Nanobody mutations against a DUF6916 domain-containing protein

The surface that this nanobody covers on its target, a DUF6916 domain-containing protein, consists mostly of beta strands, flanked by an arginine-rich loop. Everything said here about binding, structures and outcomes alike, comes from computational prediction rather than measurement.

Target sequence: MDIAALTIQHFAPRVGESFAVETGQPGPLRIVLREAAVLSARGRPDGRDGFQLLFEGEGPYCLAQLTHRLHHDALGELEMFLVPIAGDGNRFTYQAIFS

Starting nanobody: QWQLVESGGGLVQAGGSLRLSCTASGFTFSSLQLGWYRQTAGNEREWVALISSGGITNYADSVKGRFTISRDNAKNTVYLQMNSLKPEDTAVYYCTALERISVTEAVEYWGQGTPVTVSS

Backbone model:
Amino acid sequence: MDIAALTIQHFAPRVGESFAVETGQPGPLRIVLREAAVLSARGRPDGRDGFQLLFEGEGPYCLAQLTHRLHHDALGELEMFLVPIAGDGNRFTYQAIFS
Amino acid sequence: QWQLVESGGGLVQAGGSLRLSCTASGFTFSSLQLGWYRQTAGNEREWVALISSGGITNYADSVKGRFTISRDNAKNTVYLQMNSLKPEDTAVYYCTALERISVTEAVEYWGQGTPVTVSS
């Protein structure tokens, strides 16, 4: 999977679907794609648009802020930099930005 | 009309500290995700840090333990405290604000940048 070829249209139909996160251990974590949003830029010299994905995962384990390998039945293997931006110990929200 | 105004950049010796500030106007500040990016000549922009609307912070590995992002919602200001500065931290630093419009639309706003030079 070439990350540079990904567009929001790859993900928008997958809102509500789960992705497996590879952790190197049996029983990978699953996170659910909750939002896929066009990300417009303002004030940036390059001016190019991108997109944002928000995933939700259950606790108590919070994924580290780093590039994770994900799997989805329709999309195959993906690498994504995931950043936890919200959480209460039971649920966590992870952000990925493609610009 | 929106504004993001960075300040606090300048020249500093290696091992020194600087505090960058970014004051935002034209937003509901408490709902924004704030962040800092930096760019060196001839390279792509590098993400540095973010702070969520709820105050959760995240850092690039290259700055973790040395830089601290914080926000003061009463002053509509986000800060980047940069300690133990190294020559490789030399860059133009950009304040960013991410505003979620809807489940399908978001906007990322960029300041004009403030240069930081770390001399050996």
């Amino acid at each position: 999977m070439d990350i540079a070829a990904l567009t929001i249209q790859h993900f928008a139909p997958r809102v509500g679907e789960s992705f497996a996160v590879e952790t190197g251990q049996p029983g990978p974590l699953r996170i659910v794609l909750r939002e896929a949003a066009v990300l417009s830029a303002r004030g940036r010299p390059d001016g190019r648009d991108g997109f944002q994905l928000l995933f939700e995962g259950e606790g108590p384990y919070c994924l580290a802020q780093l590039t994770h390998r994900l799997h989805h039945d329709a999309l195959g293997e993906l690498e994504m930099f995931l950043v936890p931006i919200a959480g209460d110990g039971n649920r966590f929200t992870y952000q990925a930005i493609f610009s | 009309q929106w504004q993001l105004v960075e300040s606090g950049g300048g020249l500093v010796q290696a091992g020194g500290s600087l505090r960058l500030s970014c004051t935002a106007s034209g937003f509901t500040f408490s709902s924004l995700q704030l962040g800092w990016y930096r760019q060196t000549a001839g390279n792509e922009r590098e993400w540095v840090a973010l702070i969520s609307s709820g105050g959760i912070t995240n850092y690039a590995d290259s700055v973790k333990g040395r830089f601290t992002i914080s926000r003061d919602n009463a002053k509509n200001t986000v800060y980047l405290q940069m300690n133990s500065l190294k020559p490789e931290d030399t860059a133009v630093y950009y304040c960013t604000a991410l505003e979620r419009i809807s489940v399908t639309e978001a906007v990322e706003y960029w300041g004009q940048g403030t240069p930081v030079t770390v001399s050996s």

Residues are numbered sequentially along each chain, without an antibody numbering scheme. At the start, the binder's CDR3 pairs backbone to backbone with target Val38, Ser40 and Arg42, while CDR2 lies over target Val83 to Ala86. Each candidate carries mutations in the template, meaning the best binder so far, and replaces it only by scoring above it.

Candidate 1. The CDR2 mutation p.Ser52Arg gives a large predicted loss. Binder Ser52 rests against target Ile85 and hydrogen-bonds to its backbone. Arginine may be too long for that space, but the variant cannot be placed reliably, so its contacts are unknown.

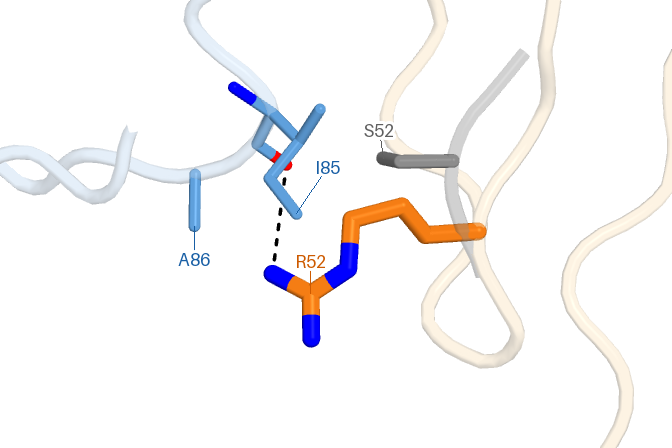
Mutation p.Ser52Arg, with the old side chain in gray, the new in orange, and target Ile85 and Ala86 in blue. These views use one predicted model apiece and draw its polar contacts as dashes; the text goes by what most predictions agree on, which may be fewer bonds.

Candidate 2. Together, p.Gln33Thr in CDR1 and p.Tyr109Asp in CDR3 score far below the template. The original glutamine hydrogen-bonds to target Gln95, and the tyrosine lies against target Arg42. Shorter side chains may reach neither partner, although no dependable model of this complex emerges.

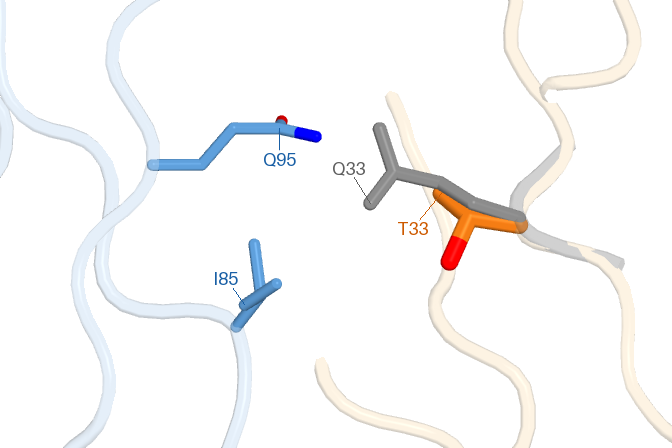
Mutation p.Gln33Thr near target Ile85 and Gln95, with the variant overlaid on the template's pose.

Candidate 3. In CDR3, p.Ala106Ser leaves predicted affinity about the same. Both residues make backbone hydrogen bonds with target Val38 and Ser40, and the added hydroxyl finds no new partner. Binder Leu98 loses contact with target Gln52 at no evident cost.

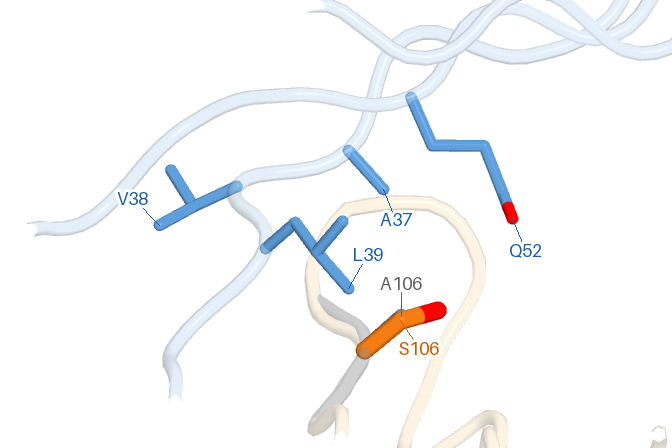
Mutation p.Ala106Ser beside target Val38, Leu39 and Gln52.

Candidate 4. With p.Leu50Arg in CDR2, the design scores level with the template. Either side chain only grazes the target around Val83 and Gln95, which may explain why a charge is tolerated here.

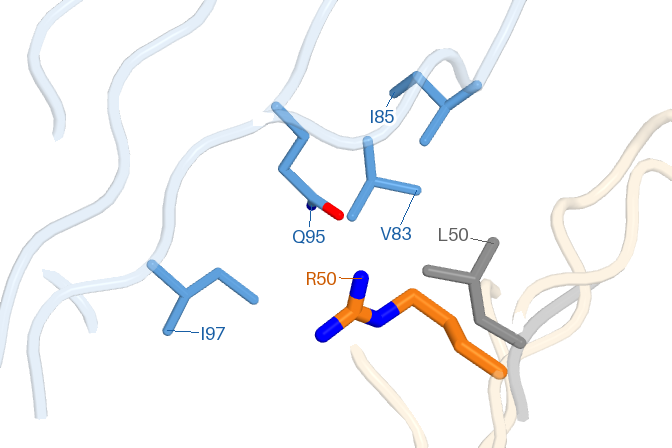
Mutation p.Leu50Arg with target Val83, Ile85, Gln95 and Ile97.

Candidate 5. Pairing p.Tyr59Arg in CDR2 with p.Val107Tyr in CDR3 makes little predicted difference. Binder residue 59 bonds to target Gln65 through its backbone, which arginine preserves. The new tyrosine keeps valine's contact with target Ser40 but not Arg42, and nearby packing on target Leu39 and Gly43 thins.

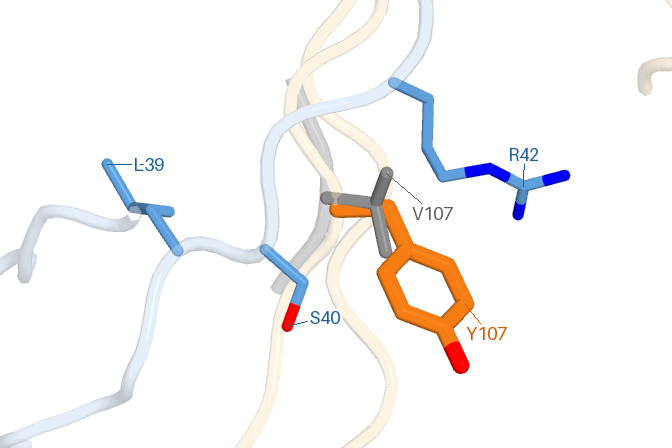
Mutation p.Val107Tyr near target Leu39, Ser40 and Arg42.

Candidate 6. The CDR2 mutation p.Ile56Phe is predicted to stabilize the complex. Isoleucine covers target Ile85 and Ala86, and phenylalanine also reaches Pro84, probably because a broad ring suits this nonpolar stretch. Binder Trp47 and Leu50 gain packing on target Val83 and Ile85, respectively. In exchange, binder Ser52 and Leu98 lose some packing, and binder Tyr59 loses its bond to target Gln65. Phe56 is carried forward.

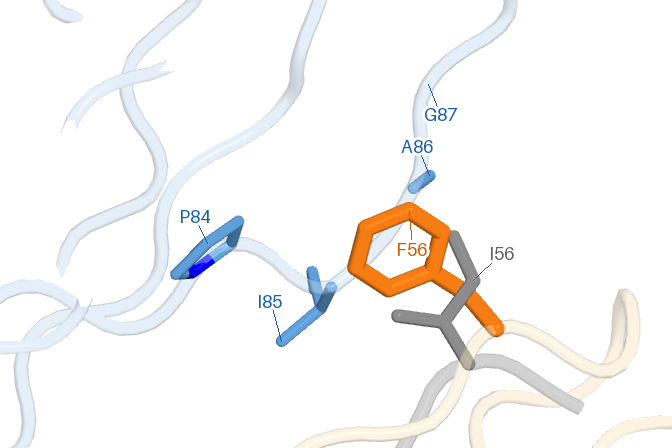
Mutation p.Ile56Phe alongside target Pro84 to Gly87.

Candidate 7. Combining p.Asn58Asp in CDR2 with p.Ala106Leu is expected to reduce affinity. Leucine adds packing against target Ala37, Leu39 and Gln52, but aspartate gives up asparagine's contact with target Gln65 and its hydrogen bond to the Pro84 backbone. Aspartate's inability to donate that bond is a plausible cause, though neither mutation is tested alone.

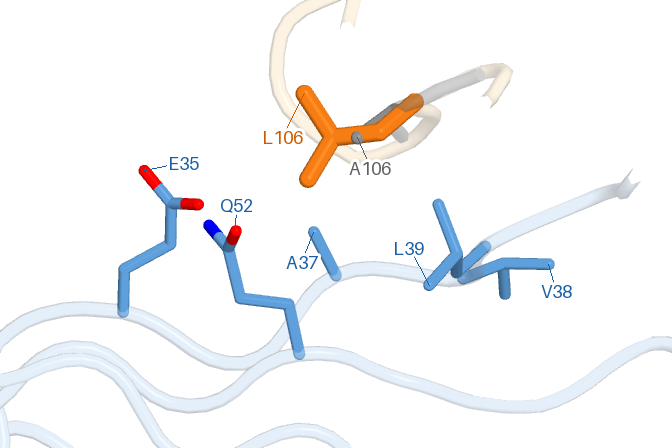
Mutation p.Ala106Leu among target Ala37, Leu39 and Gln52.

Candidate 8. The mutation p.Ala106Gly is predicted to be neutral. Glycine keeps the backbone bonds to target Val38 and Ser40, and binder Leu98 regains contact with target Leu39. Alanine's methyl group apparently contributes little.

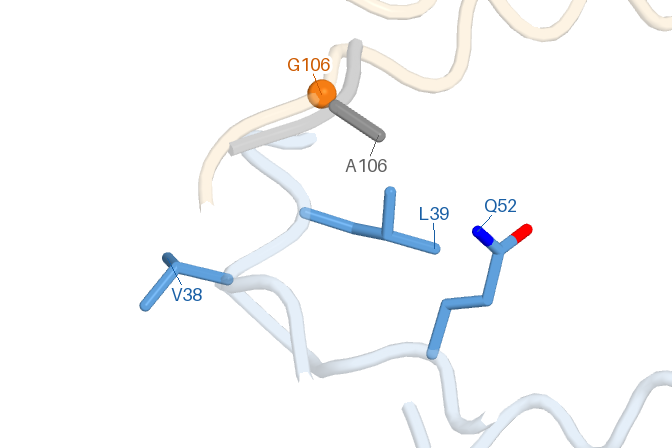
Mutation p.Ala106Gly next to target Val38, Leu39 and Gln52.

Candidate 9. Together, p.Asn58Ser and the CDR3 mutation p.Glu108Leu bring a predicted gain. Serine sheds asparagine's packing but retains the hydrogen bond to target Pro84. Leucine keeps the backbone pairing with target Ser40 and Arg42 and adds a nonpolar contact with Leu39. Binder Tyr59 and Asp61 also gain bonds to target Gln65. The credit cannot be divided, and both mutations enter the template.

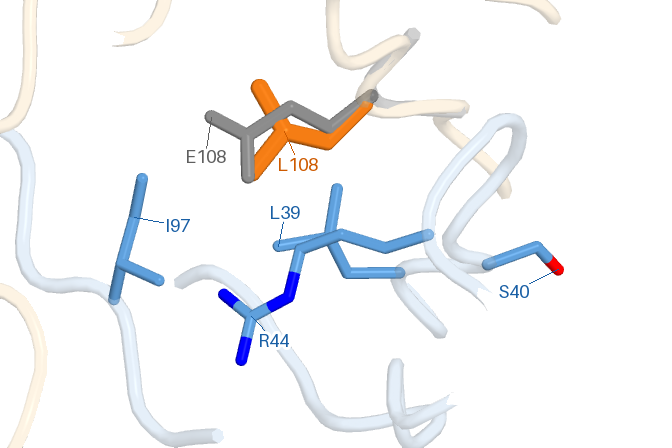
Mutation p.Glu108Leu with target Leu39, Ser40, Arg44 and Ile97.

Candidate 10. The pair p.Gln33Leu and p.Thr104Ala scores below the template. In CDR3, alanine maintains threonine's backbone bond to target Val38. Leucine trades the hydrogen bond with target Gln95 for packing on Ile85, so the missing polar contact seems the likelier cause.

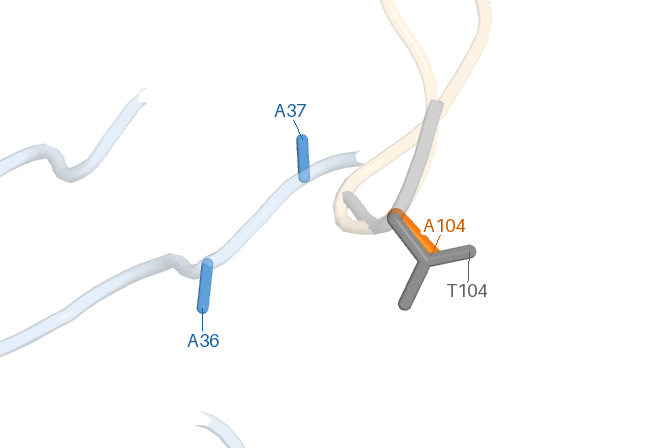
Mutation p.Thr104Ala beside target Ala36 and Ala37.

Candidate 11. On its own, p.Phe56Ser is predicted to destabilize the complex greatly. The ring spans target Pro84 to Gly87 in this template, whereas serine scarcely reaches Ile85. Binder Asp61 also loses its bond to target Gln65. A small polar residue presumably leaves too much of the nonpolar patch uncovered.

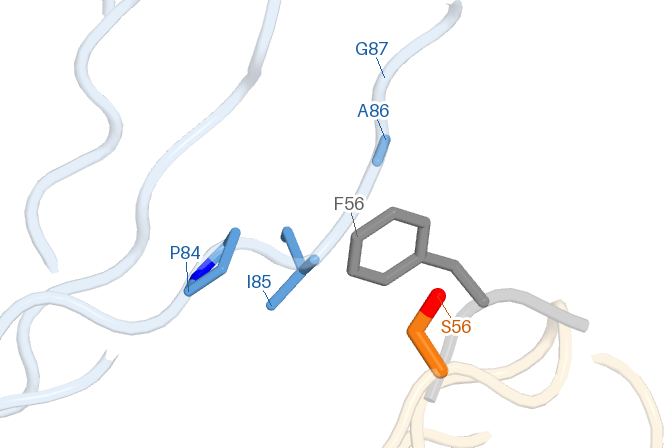
Mutation p.Phe56Ser over target Pro84 to Gly87.

Candidate 12. Introducing p.Gln33Tyr with p.Phe56His produces a large predicted loss. Tyrosine may disrupt glutamine's bond to target Gln95, and histidine offers a smaller, more polar ring to the patch around target Ile85. The binding pose is too uncertain to check either idea.

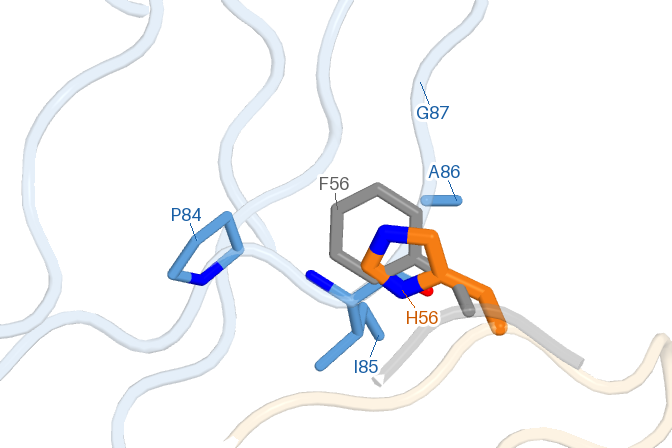
Mutation p.Phe56His with target Pro84 to Gly87.

Candidate 13. The mutation p.Ser58Met is expected to reduce affinity sharply. Methionine touches target Gln65, Val83 and Pro84 but cannot reproduce serine's hydrogen bond. Binder Trp47, Leu50 and Asp61 lose contacts with target Phe81, Val83 and Gln65, respectively, suggesting that the added bulk also disturbs its neighbours.

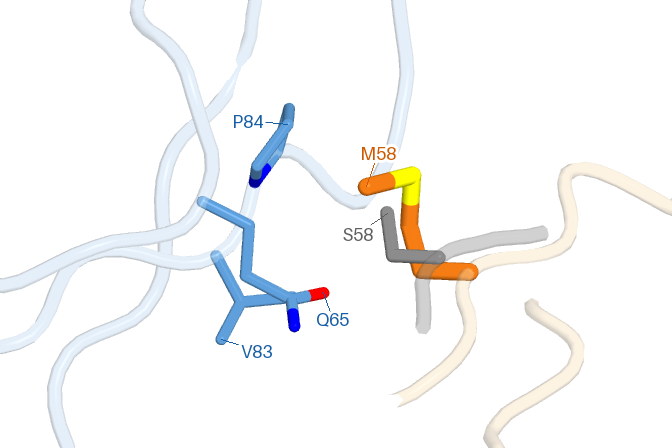
Mutation p.Ser58Met near target Gln65, Val83 and Pro84.

Candidate 14. In CDR3, p.Val103Ile and p.Ala106Val are together expected to enhance affinity. Binder Val106 keeps the backbone pairing and adds packing against target Leu39 and Gln52. Binder Ile103 only brushes target Glu35, where valine packs more closely, and framework Gln39 gains a hydrogen bond to target Arg44. The contacts point to Val106 without isolating it. Both mutations are kept.

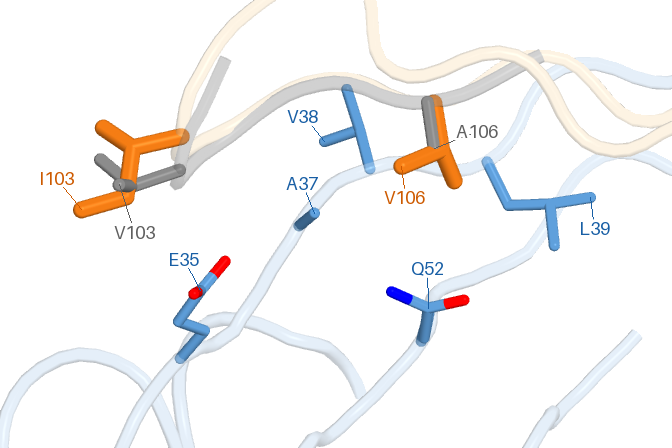
Mutations p.Ala106Val and p.Val103Ile with target Glu35, Ala37, Leu39 and Gln52.

Candidate 15. The reversions p.Ser58Asn and p.Val106Ala give a predicted loss. Asparagine still bonds to target Pro84, but alanine no longer packs against target Leu39 and Gln52, which may account for the decline. The bonds from binder Gln39 to target Arg44 and binder Tyr59 to target Gln65 also disappear.

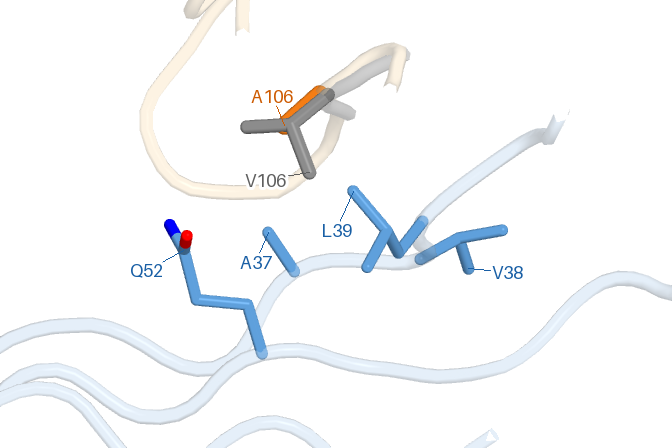
Mutation p.Val106Ala beside target Ala37, Leu39 and Gln52.

Candidate 16. With p.Thr104Ile, predicted affinity holds steady. Both residues meet target Val38 through a backbone hydrogen bond, so the side chain seems to matter little.

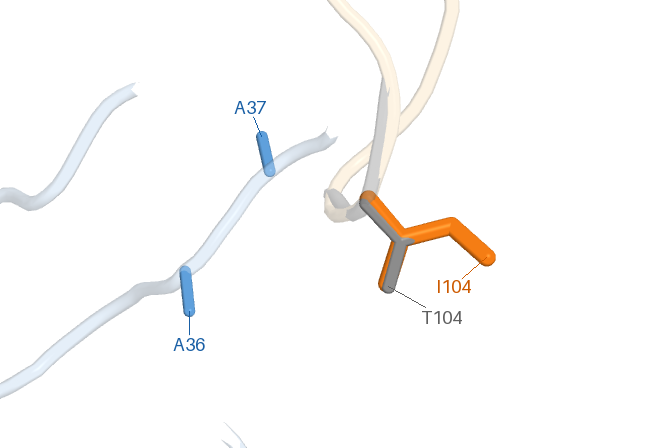
Mutation p.Thr104Ile near target Ala36 and Ala37.

Candidate 17. Combining p.Ser58Asn with p.Val107Thr scores on a par with the template. Asparagine keeps the bond to target Pro84 and touches Val83, while threonine rests on target Arg42 as valine does. This hints that the loss in candidate 15 owes more to binder position 106.

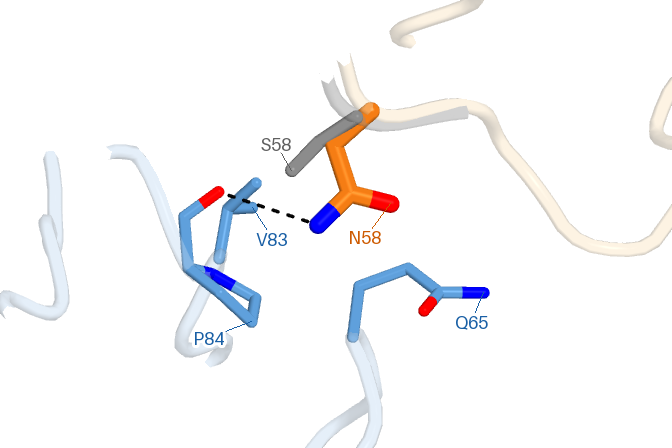
Mutation p.Ser58Asn among target Gln65, Val83 and Pro84.

Candidate 18. Together, p.Phe56Ile and the CDR3 mutation p.Arg100Asn are predicted to destabilize the complex severely. Isoleucine gives up contact with target Pro84, and neutral asparagine forfeits the salt bridge to target Glu35, merely skimming Gln52. Both losses may contribute, despite a restored bond from binder Ser52 to target Ile85.

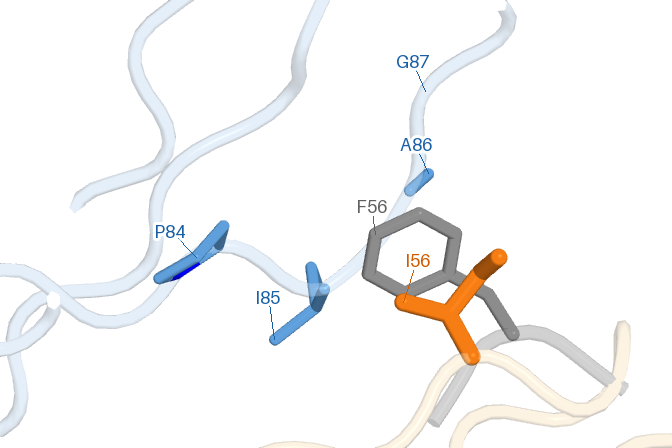
Mutation p.Phe56Ile alongside target Pro84 to Gly87.

Candidate 19. Pairing p.Phe56Ile with p.Val106Ala scores far below the template. The smaller side chains lose packing on target Pro84, Leu39 and Gln52, and binder Gln39 loses its bond to target Arg44. Renewed contacts from binder Ser52 to target Ile85 and binder Leu98 to target Leu39 apparently cannot compensate.

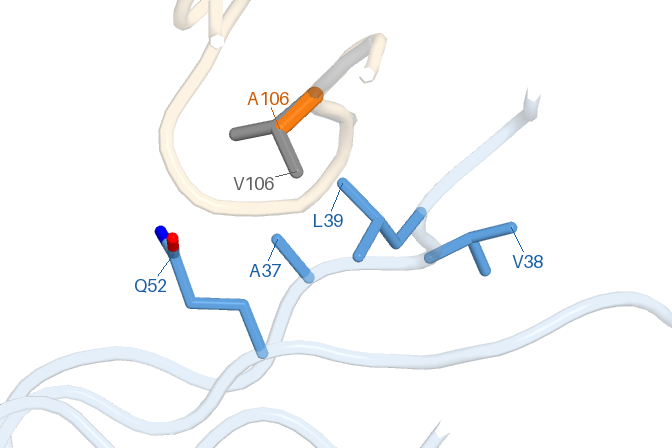
Mutation p.Val106Ala with target Val38, Leu39 and Gln52.

The best design is candidate 14, which carries p.Ile56Phe, p.Asn58Ser, p.Val103Ile, p.Ala106Val and p.Glu108Leu. It scores far above the starting nanobody, and its interface is predicted with confidence.

Final nanobody: QWQLVESGGGLVQAGGSLRLSCTASGFTFSSLQLGWYRQTAGNEREWVALISSGGFTSYADSVKGRFTISRDNAKNTVYLQMNSLKPEDTAVYYCTALERISITEVVLYWGQGTPVTVSS

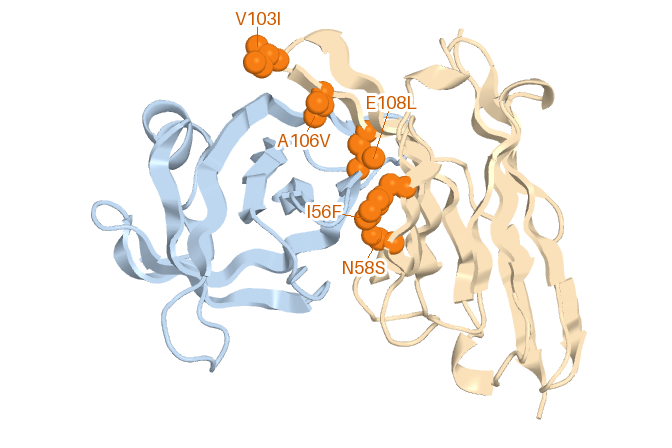
The whole complex, with the target in pale blue, the binder in pale orange and side chains that differ from the start as orange spheres.

The predictions favor a binder that pairs its backbone with target Val38, Ser40 and Arg42 through positions 104, 106, 108 and 110. Nonpolar side chains facing target Leu39, namely binder Val106 and Leu108, accompany gains, though each arrives with a second mutation. Binder positions 104 and 107 appear more permissive.

In CDR2, the clearest preference is for phenylalanine at 56, covering target Pro84 to Ala86. Position 58 appears to need a small hydrogen-bond donor, serine or asparagine, for the target Pro84 backbone. On evidence from paired mutations only, the predictions also favor keeping binder Gln33 opposite target Gln95 and binder Arg100 opposite target Glu35. They argue against arginine at binder position 52, serine at 56 and methionine at 58, and more tentatively against aspartate at 58 or a return to alanine at 106.